Q: The target is an inorganic diphosphatase from Phaeodactylibacter, with the sequence: MKNHWSFFFLALLIYSCQPEAAPADPDAYPARTPNGINVVVEIPAGTNIKIEYQKNSQRFEADQRDGKDRQIDFLPYPGNYGFIPSTQMDKAAGGDGDPLDVLLLCAALPTGTVVEARPIGSLQLIDEGELDTKVIAIPTDATLQTITPEDFTDFSIHYDGARHIIETWFLYYDGLGTNTFEGWLDESKTLALIAHYEQ

The starting binder is a nanobody: DVQLVESGGGLVQAGGSLRLSCAASGFTFSSHRMYWGRQAPGKGREWVSFIFSKVNKAAYASSVKGRFTISRDNAKNTLYLQMNNLKPEDTALYYCAKDNDSIYELDSDSWGQGTQVTVSS

Modelled complex:
Amino acid sequence: MKNHWSFFFLALLIYSCQPEAAPADPDAYPARTPNGINVVVEIPAGTNIKIEYQKNSQRFEADQRDGKDRQIDFLPYPGNYGFIPSTQMDKAAGGDGDPLDVLLLCAALPTGTVVEARPIGSLQLIDEGELDTKVIAIPTDATLQTITPEDFTDFSIHYDGARHIIETWFLYYDGLGTNTFEGWLDESKTLALIAHYEQ
Amino acid sequence: DVQLVESGGGLVQAGGSLRLSCAASGFTFSSHRMYWGRQAPGKGREWVSFIFSKVNKAAYASSVKGRFTISRDNAKNTLYLQMNNLKPEDTALYYCAKDNDSIYELDSDSWGQGTQVTVSS
């Protein structure tokens, strides 16, 4: 009599309390979760080596410039930088569309970490005539949170210093005049943009 | 003063088409993101589509993607929404809006009074 109920109850507890086996490929994670989005960390907060996920080799590798690891010649990344898996922006002429970029606002996480986050807005930049979107998100795990904006309005009023640091950092990190400011989207329009590019 | 005046609404049979226009004045139209929203009776406002100002890019709600096309004419200060293959669930008051992204203004957006679209089965 206990076996039918125990198996069903244990299966639910195991599924709820233990993580499923993570996909071997970080790019195989879905874009959305019940509580937000997945973020694949490429570049840990406070570091300056431009690590990127290489889909062909399925490895995180430093971008190369003149045979050397590309380094950001500016302040280090002000948060964990990565992408939303299973998204693809419109292709530039002749290129493959990249996934949406994310800056995850918490203490450093290792390269390759996949973490659930909640978008609070997005910074829109223009780079050589193309839209370059930086989604700004906080982890849903309260133990990781360093700031707790309720929405973009709260972010813009009570965390305006952080918003301004992030905006200025992205405008200048890759050289003067490289990026043009387009504007910010609030969390609702950011979610619509994510859904637009979801695979 | 920002003014947004929608037109082109009406009664249309399911499967039909309408083109909405939004005449804008009182701001530099070419420098602002614009969007269409809608509100069905007894429901909240929802975003339909938006268009960027400095790039030729647009985004759509999943409910209208592939059927609706947003466009803008910066020389005429006019925003458009081409609505094809209309369904009864598209019945709503459609309004255009200027996206207000200033961090120093607590009001979010400016919008027009809207134009009624009614889709009969």
């Amino acid at each position: 009599m206990k076996n039918h109920w125990s198996f069903f109850f244990l299966a639910l507890l195991i599924y709820s309390c233990q993580p499923e086996a993570a996909p071997a490929d970080p790019d195989a994670y879905p874009a959305r979760t019940p509580n937000g989005i997945n973020v694949v960390v490429e570049i840990p907060a406070g570091t300056n080596i431009k690590i990127e996920y290489q889909k062909n080799s399925q490895r995180f590798e430093a971008d190369q410039r003149d045979g050397k690891d590309r380094q950001i010649d500016f302040l280090p990344y002000p948060g964990n930088y990565g992408f939303i898996p299973s998204t693809q922006m419109d292709k530039a002429a002749g290129g493959d569309g990249d996934p949406l970029d994310v800056l995850l606002l918490c203490a450093a996480l290792p390269t390759g970490t996949v973490v659930e986050a909640r978008p609070i807005g997005s910074l829109q930049l223009i780079d050589e005539g193309e839209l370059d979107t930086k989604v700004i998100a906080i982890p849903t795990d309260a133990t990781l949170q360093t700031i707790t904006p309720e929405d973009f309005t709260d972010f813009s009023i009570h965390y305006d210093g952080a918003r301004h640091i992030i905006e200025t950092w992205f405008l200048y990190y890759d050289g003067l005049g490289t990026n043009t400011f387009e504007g910010w989207l609030d969390e609702s329009k950011t979610l619509a943009l994510i859904a637009h590019y979801e695979q | 003063d920002v003014q947004l005046v929608e037109s082109g609404g009406g009664l249309v049979q399911a499967g039909g088409s309408l083109r909405l226009s939004c005449a804008a004045s009182g701001f530099t139209f070419s420098s602002h993101r614009m969007y269409w929203g809608r509100q069905a009776p007894g429901k909240g406002r929802e975003w339909v589509s938006f268009i960027f100002s400095k790039v030729n890019k647009a985004a759509y709600a999943s409910s209208v993607k592939g059927r609706f096309t947003i466009s803008r004419d910066n020389a005429k200060n006019t925003l458009y929404l081409q609505m094809n293959n209309l369904k009864p669930e598209d019945t709503a008051l459609y309004y255009c809006a200027k996206d207000n992204d200033s961090i120093y203004e607590l009001d979010s957006d400016s919008w027009g009074q809207g134009t009624q679209v009614t889709v009969s089965s």

Where do the two meet?

A: Numbering runs sequentially along each chain, with no antibody scheme. On the target's strands, binder R33 (CDR1) and F50, F52, K54 and V55 (CDR2) cover hydrophobic I126, L131 and L185 and acidic E182. On the helices, binder D99 and D109 (CDR3) form salt bridges with K189, while binder I103 rests against R163. All structures and effects here come from comparing computed models, and none is measured.

Q: Does binding get worse or better with F50E in the binder?

A: Far worse, the prediction says. Binder F50 lies against target L185, and with glutamate there the nanobody cannot be placed reliably. A charge is probably a poor substitute for an aromatic ring beside leucine. The starting binder remains the parent sequence, the one each new design is built on and compared with.

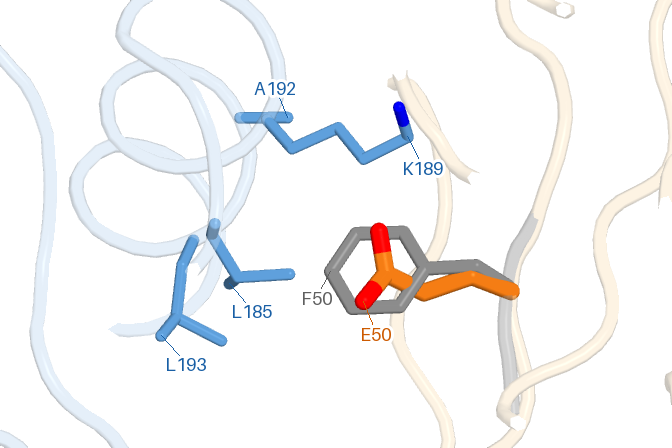
F50E laid onto the earlier pose, with the old side chain gray, the new one orange, and target L185, K189, A192 and L193 blue. Each close-up shows one of several predicted models, with close polar atoms joined by dashes; only those that persist from model to model count as bonds in the text.

Q: Does the R33N/F50D design bind more tightly than the parent sequence?

A: No, it is predicted to bind far less tightly. Binder R33 normally pairs with target E182, touches L185 and hydrogen-bonds to the W184 backbone. No dependable pose emerges after the substitutions. Putting another acid near target L185 is a plausible cause, though the two changes cannot be separated.

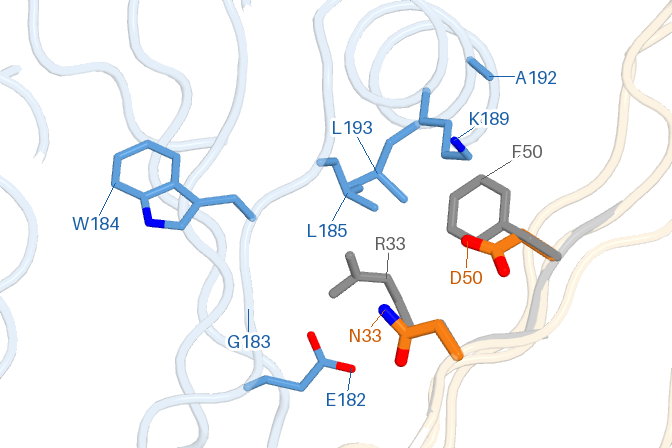
R33N/F50D laid onto the earlier pose, near target E182, W184, L185 and K189.

Q: What would you anticipate from V55M?

A: A large decline in predicted binding. Binder V55 nestles against target I126 and L131, whereas the methionine design finds no convincing fit. Both residues are hydrophobic, so this spot may need valine's short, branched shape.

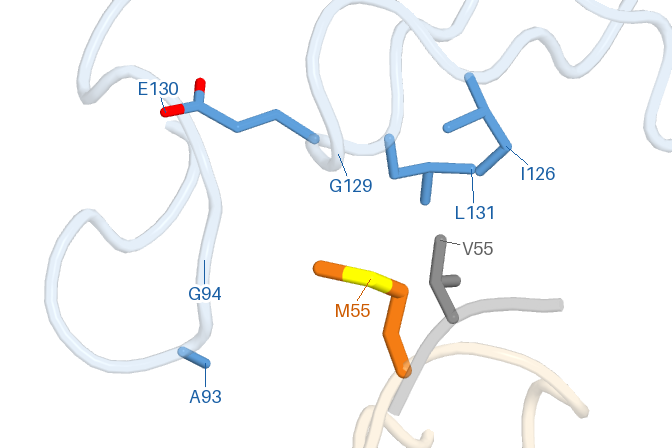
V55M beside target I126, E130 and L131.

Q: Suppose I say K54L/D99E would impair recognition of the target. True?

A: True, modelled recognition suffers badly. Binder K54 contacts target I126 and E182, and binder D99 pairs with target K189. Leucine removes a positive charge near an acid, and glutamate lengthens one partner of a salt bridge. Either might matter, but the new pose is too uncertain to tell.

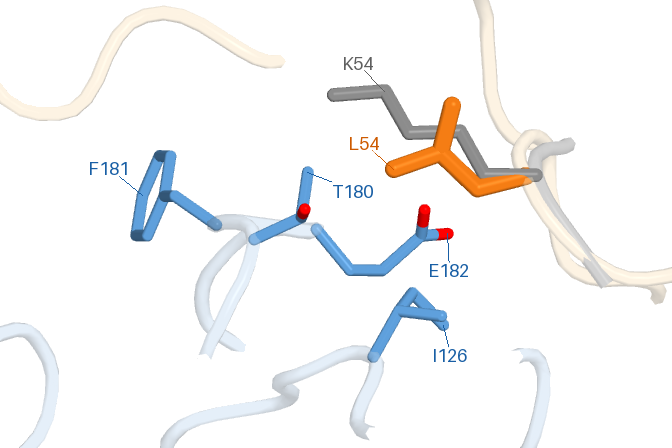
K54L beside target I126, T180, F181 and E182.

Q: True or false: R33Y/F52L binds less tightly than the parent sequence.

A: True, much less tightly in the prediction. Tyrosine cannot reproduce the salt bridge from binder R33 to target E182, and leucine offers less surface than the F52 ring lays against target L131 and E182. The design has no well-defined placement, and neither substitution can be blamed alone.

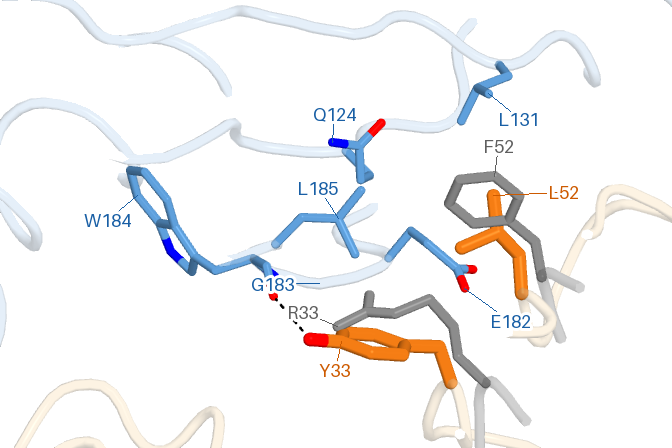
R33Y/F52L near target Q124, L131, E182 and L185.

Q: Is binding worse or better with R33L alone?

A: Better, most likely. Leucine keeps the contact with target L185 while giving up arginine's bonds to E182 and W184. Binder S53 now hydrogen-bonds to E182 through both backbone and side chain, which may compensate. Binder K54 also reaches target T180, although contacts with target H196 go, as does that of binder V55 with L131. R33L joins the parent sequence.

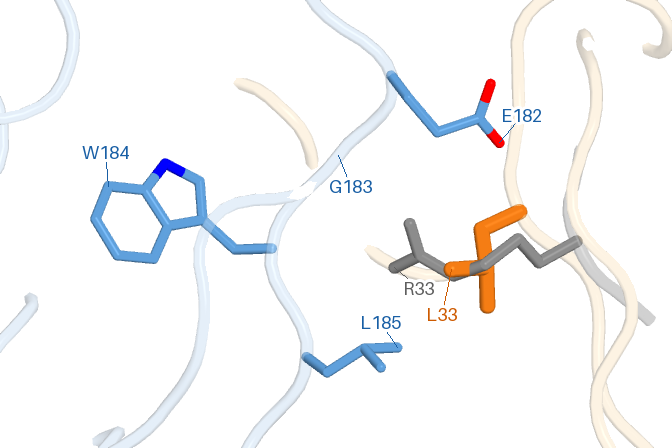
R33L beside target E182, G183, W184 and L185.

Q: Does adding D101N make it bind more tightly?

A: No, less tightly, as computed. Binder D101, in CDR3, has no steady partner, and asparagine only grazes target G183 and W184. The binder recovers its H196 contacts and a salt bridge from D99 to target K189, but K54 leaves target T180. These contacts do not clearly explain the decline, and the substitution is dropped.

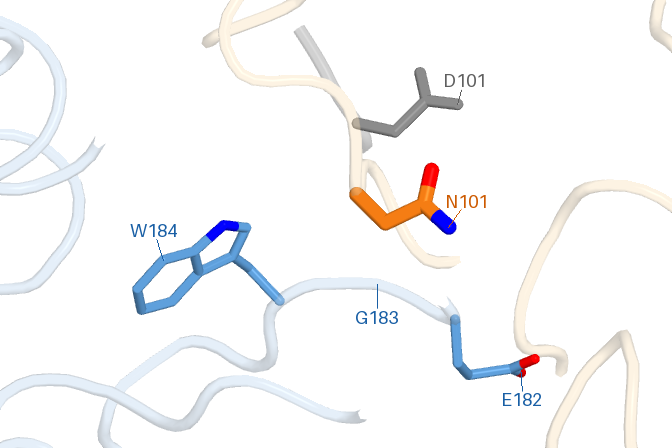
D101N near target E182, G183 and W184, with the old binder laid onto the new pose.

Q: What outcome would you expect from K54R/K57V?

A: An improvement in predicted binding. Arginine at 54 keeps the contact with target I126 and the salt bridge to E182, though not lysine's links to T180 and the F181 backbone. Valine at 57 gives up a salt bridge with target D90 but stays against L131. Nearby, binder F52 gains target L193, and binder V55 gains E130 and L131. CDR2 seems to settle more snugly, though the credit belongs to the pair. Both substitutions enter the parent sequence.

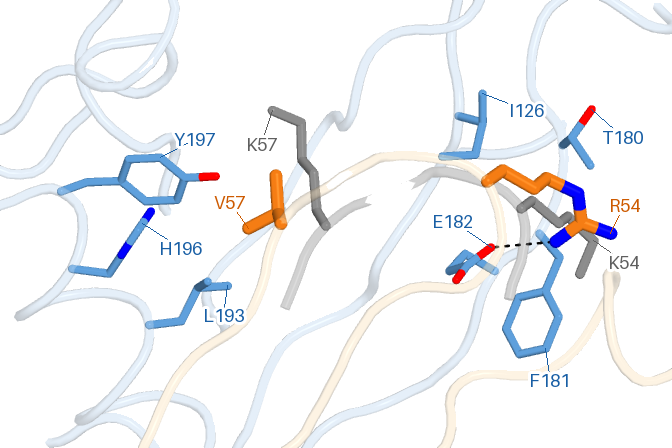
K54R/K57V with target I126, E182, L193, H196 and Y197.

Q: V57Y would impair recognition. Is that so?

A: Yes, severely, according to the prediction. Binder V57 sits against target L131, and with tyrosine no trustworthy complex forms. The ring is probably too bulky for the way CDR2 now sits.

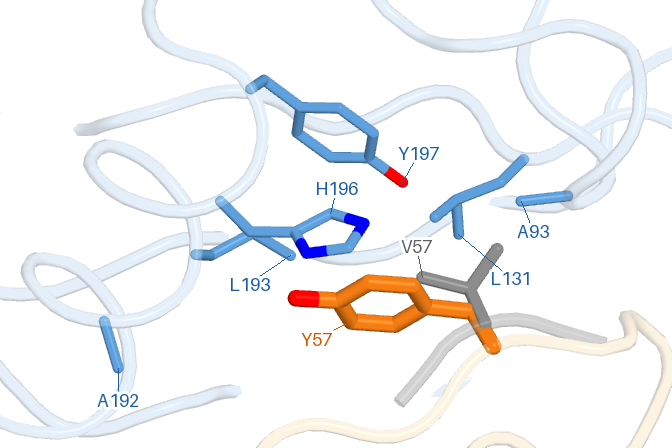
V57Y among target A93, L131, L193, H196 and Y197.

Q: True or false: R54Y/I103L weakens binding relative to the parent sequence.

A: True, computed binding is far weaker. Tyrosine at 54 still touches target I126 and E182 but cannot form the salt bridge. Leucine at 103 trades packing against target R163 for E167, while its backbone hydrogen-bonds to R163. Binder L33, F52 and V55 also lose contacts. The lost charge pair is a reasonable suspect, but this design does not isolate it.

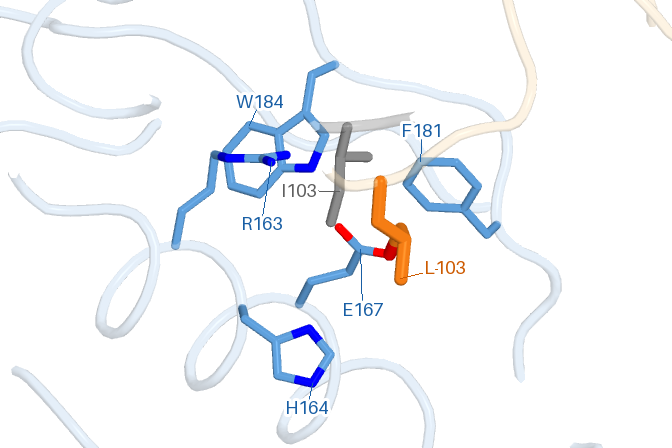
I103L near target R163, H164, E167, F181 and W184.

Q: On the present parent sequence, does D101N make binding worse or better?

A: Most likely better this time. Asparagine again only brushes the target, at F181 and W184, where aspartate has no lasting contact. Elsewhere, binder R54 gains a hydrogen bond to the target F181 backbone and binder L106 settles against target R163 and W184, while binder L33 leaves L185. The benefit appears indirect and dependent on K54R/K57V, the only difference from the earlier D101N design. D101N is carried forward.

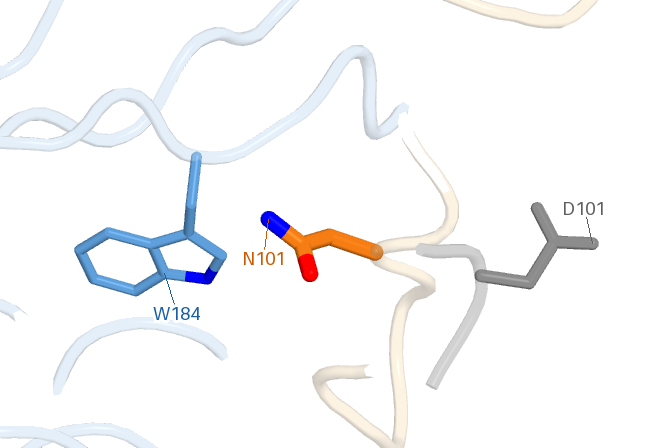
D101N beside target W184.

Q: Does F50W/R54K bind more tightly than this new parent sequence?

A: No, it is expected to bind far less tightly. Binder F50 lies against target L185 and K189, and binder R54 engages I126, T180, F181 and E182. With both replaced, the pose becomes unreliable. Tryptophan may crowd its site, and lysine keeps the charge but offers fewer hydrogen-bond donors. Lysine does fit in earlier designs, which casts suspicion on tryptophan without proving the case.

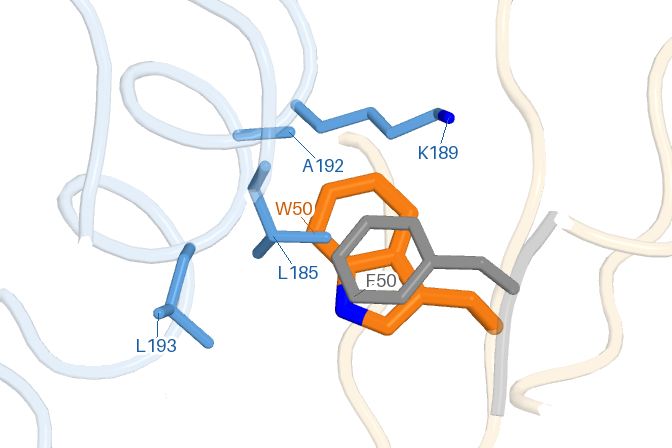
F50W beside target L185, K189, A192 and L193.

Q: What would you anticipate with V57L?

A: A steep decline in modelled binding. Valine touches target G94 and L131, whereas leucine meets H196 and Y197 instead. Binder V55 loses target I126 and E130, and binder A59 loses A192. Even a modestly longer side chain seems to unseat this part of CDR2.

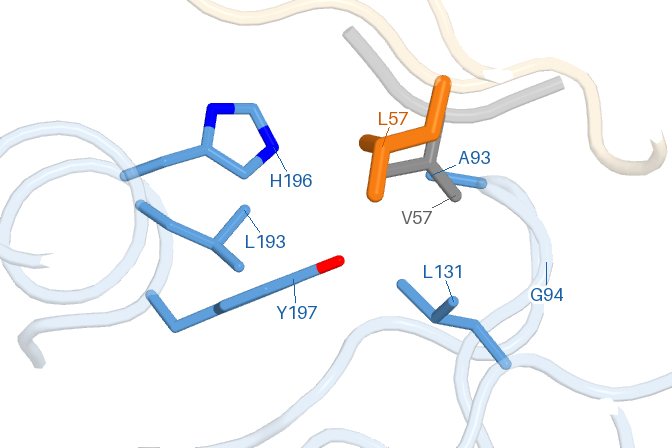
V57L among target G94, L131, H196 and Y197.

Q: L106F would impair recognition. True?

A: Not true; predicted recognition stays about steady. Binder L106 contacts target F152, S156, R163 and W184. Phenylalanine keeps F152 and S156 and exchanges the others for T153 and I157. Binder F50 gains target L193 as binder V55 loses E130. The changes seem to cancel, and the parent sequence keeps leucine.

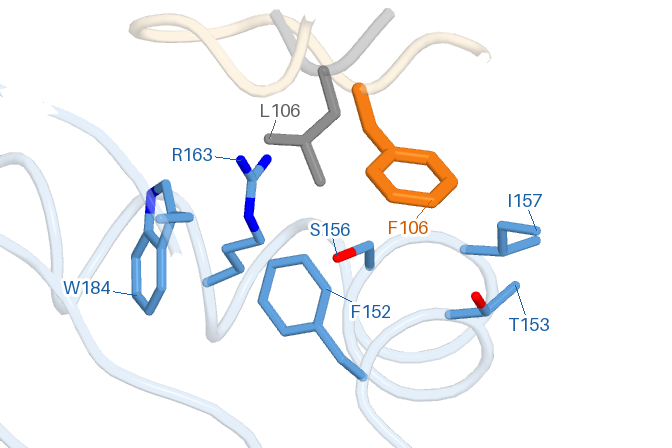
L106F with target F152, T153, S156, I157, R163 and W184.

Q: True or false: S102I binds less tightly than the parent sequence.

A: True, less tightly by prediction. Binder S102 skims target E167 and F181, while isoleucine finds no consistent partner. Its neighbours N101 and I103 gain contacts, but binder Y35 loses target K189, and binder R54 loses T180 and its hydrogen bond to F181. The larger side chain may shift CDR3 at the expense of the other loops. Serine stays.

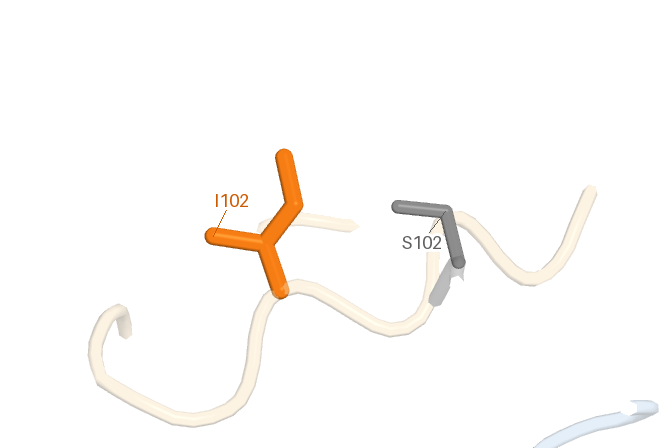
S102I with the old binder laid onto the new pose and no target residue close enough to draw.

Q: Which design comes out best overall?

A: The one carrying R33L/K54R/K57V/D101N, which has a confidently modelled interface and is predicted to bind far better than the start. Its sequence is: DVQLVESGGGLVQAGGSLRLSCAASGFTFSSHLMYWGRQAPGKGREWVSFIFSRVNVAAYASSVKGRFTISRDNAKNTLYLQMNNLKPEDTALYYCAKDNNSIYELDSDSWGQGTQVTVSS

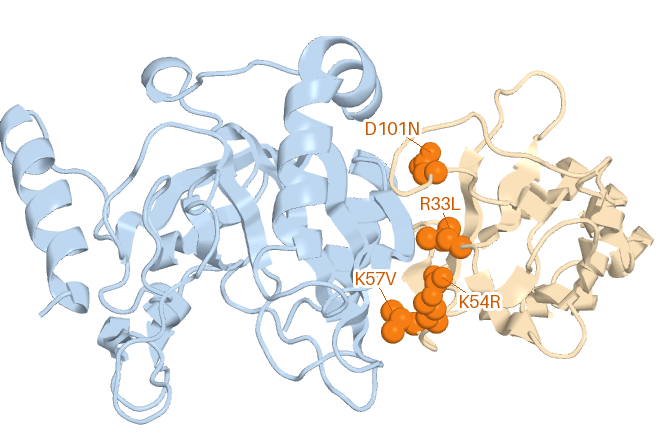
The whole final complex, with the target pale blue, the binder pale orange and the R33L/K54R/K57V/D101N side chains as orange spheres.

Q: So what does this target want from a binder?

A: The predictions favor an interface centred on CDR2, with closely fitted hydrophobic side chains. Binder F50 and F52 cover target L185 and its surroundings, while compact valines at 55 and 57 meet L131. Target E182 is best served by polar partners, here hydrogen bonds from binder S53 and a salt bridge from R54. At binder position 33, leucine is preferred to another arginine.

Around that core, binder Y35, W47 and A59 rest on the target helix bearing K189 and A192. In CDR3, I103 meets target F181, and either leucine or phenylalanine at 106 suits the patch around target F152. Asparagine at 101 is favored only alongside K54R/K57V.

The predictions argue against an acid at binder position 50, side chains larger than valine at 55 or 57, and isoleucine at 102. Tryptophan at 50, leucine at 52 and loss of the positive charge at 54 also look risky, though each appears only together with another substitution.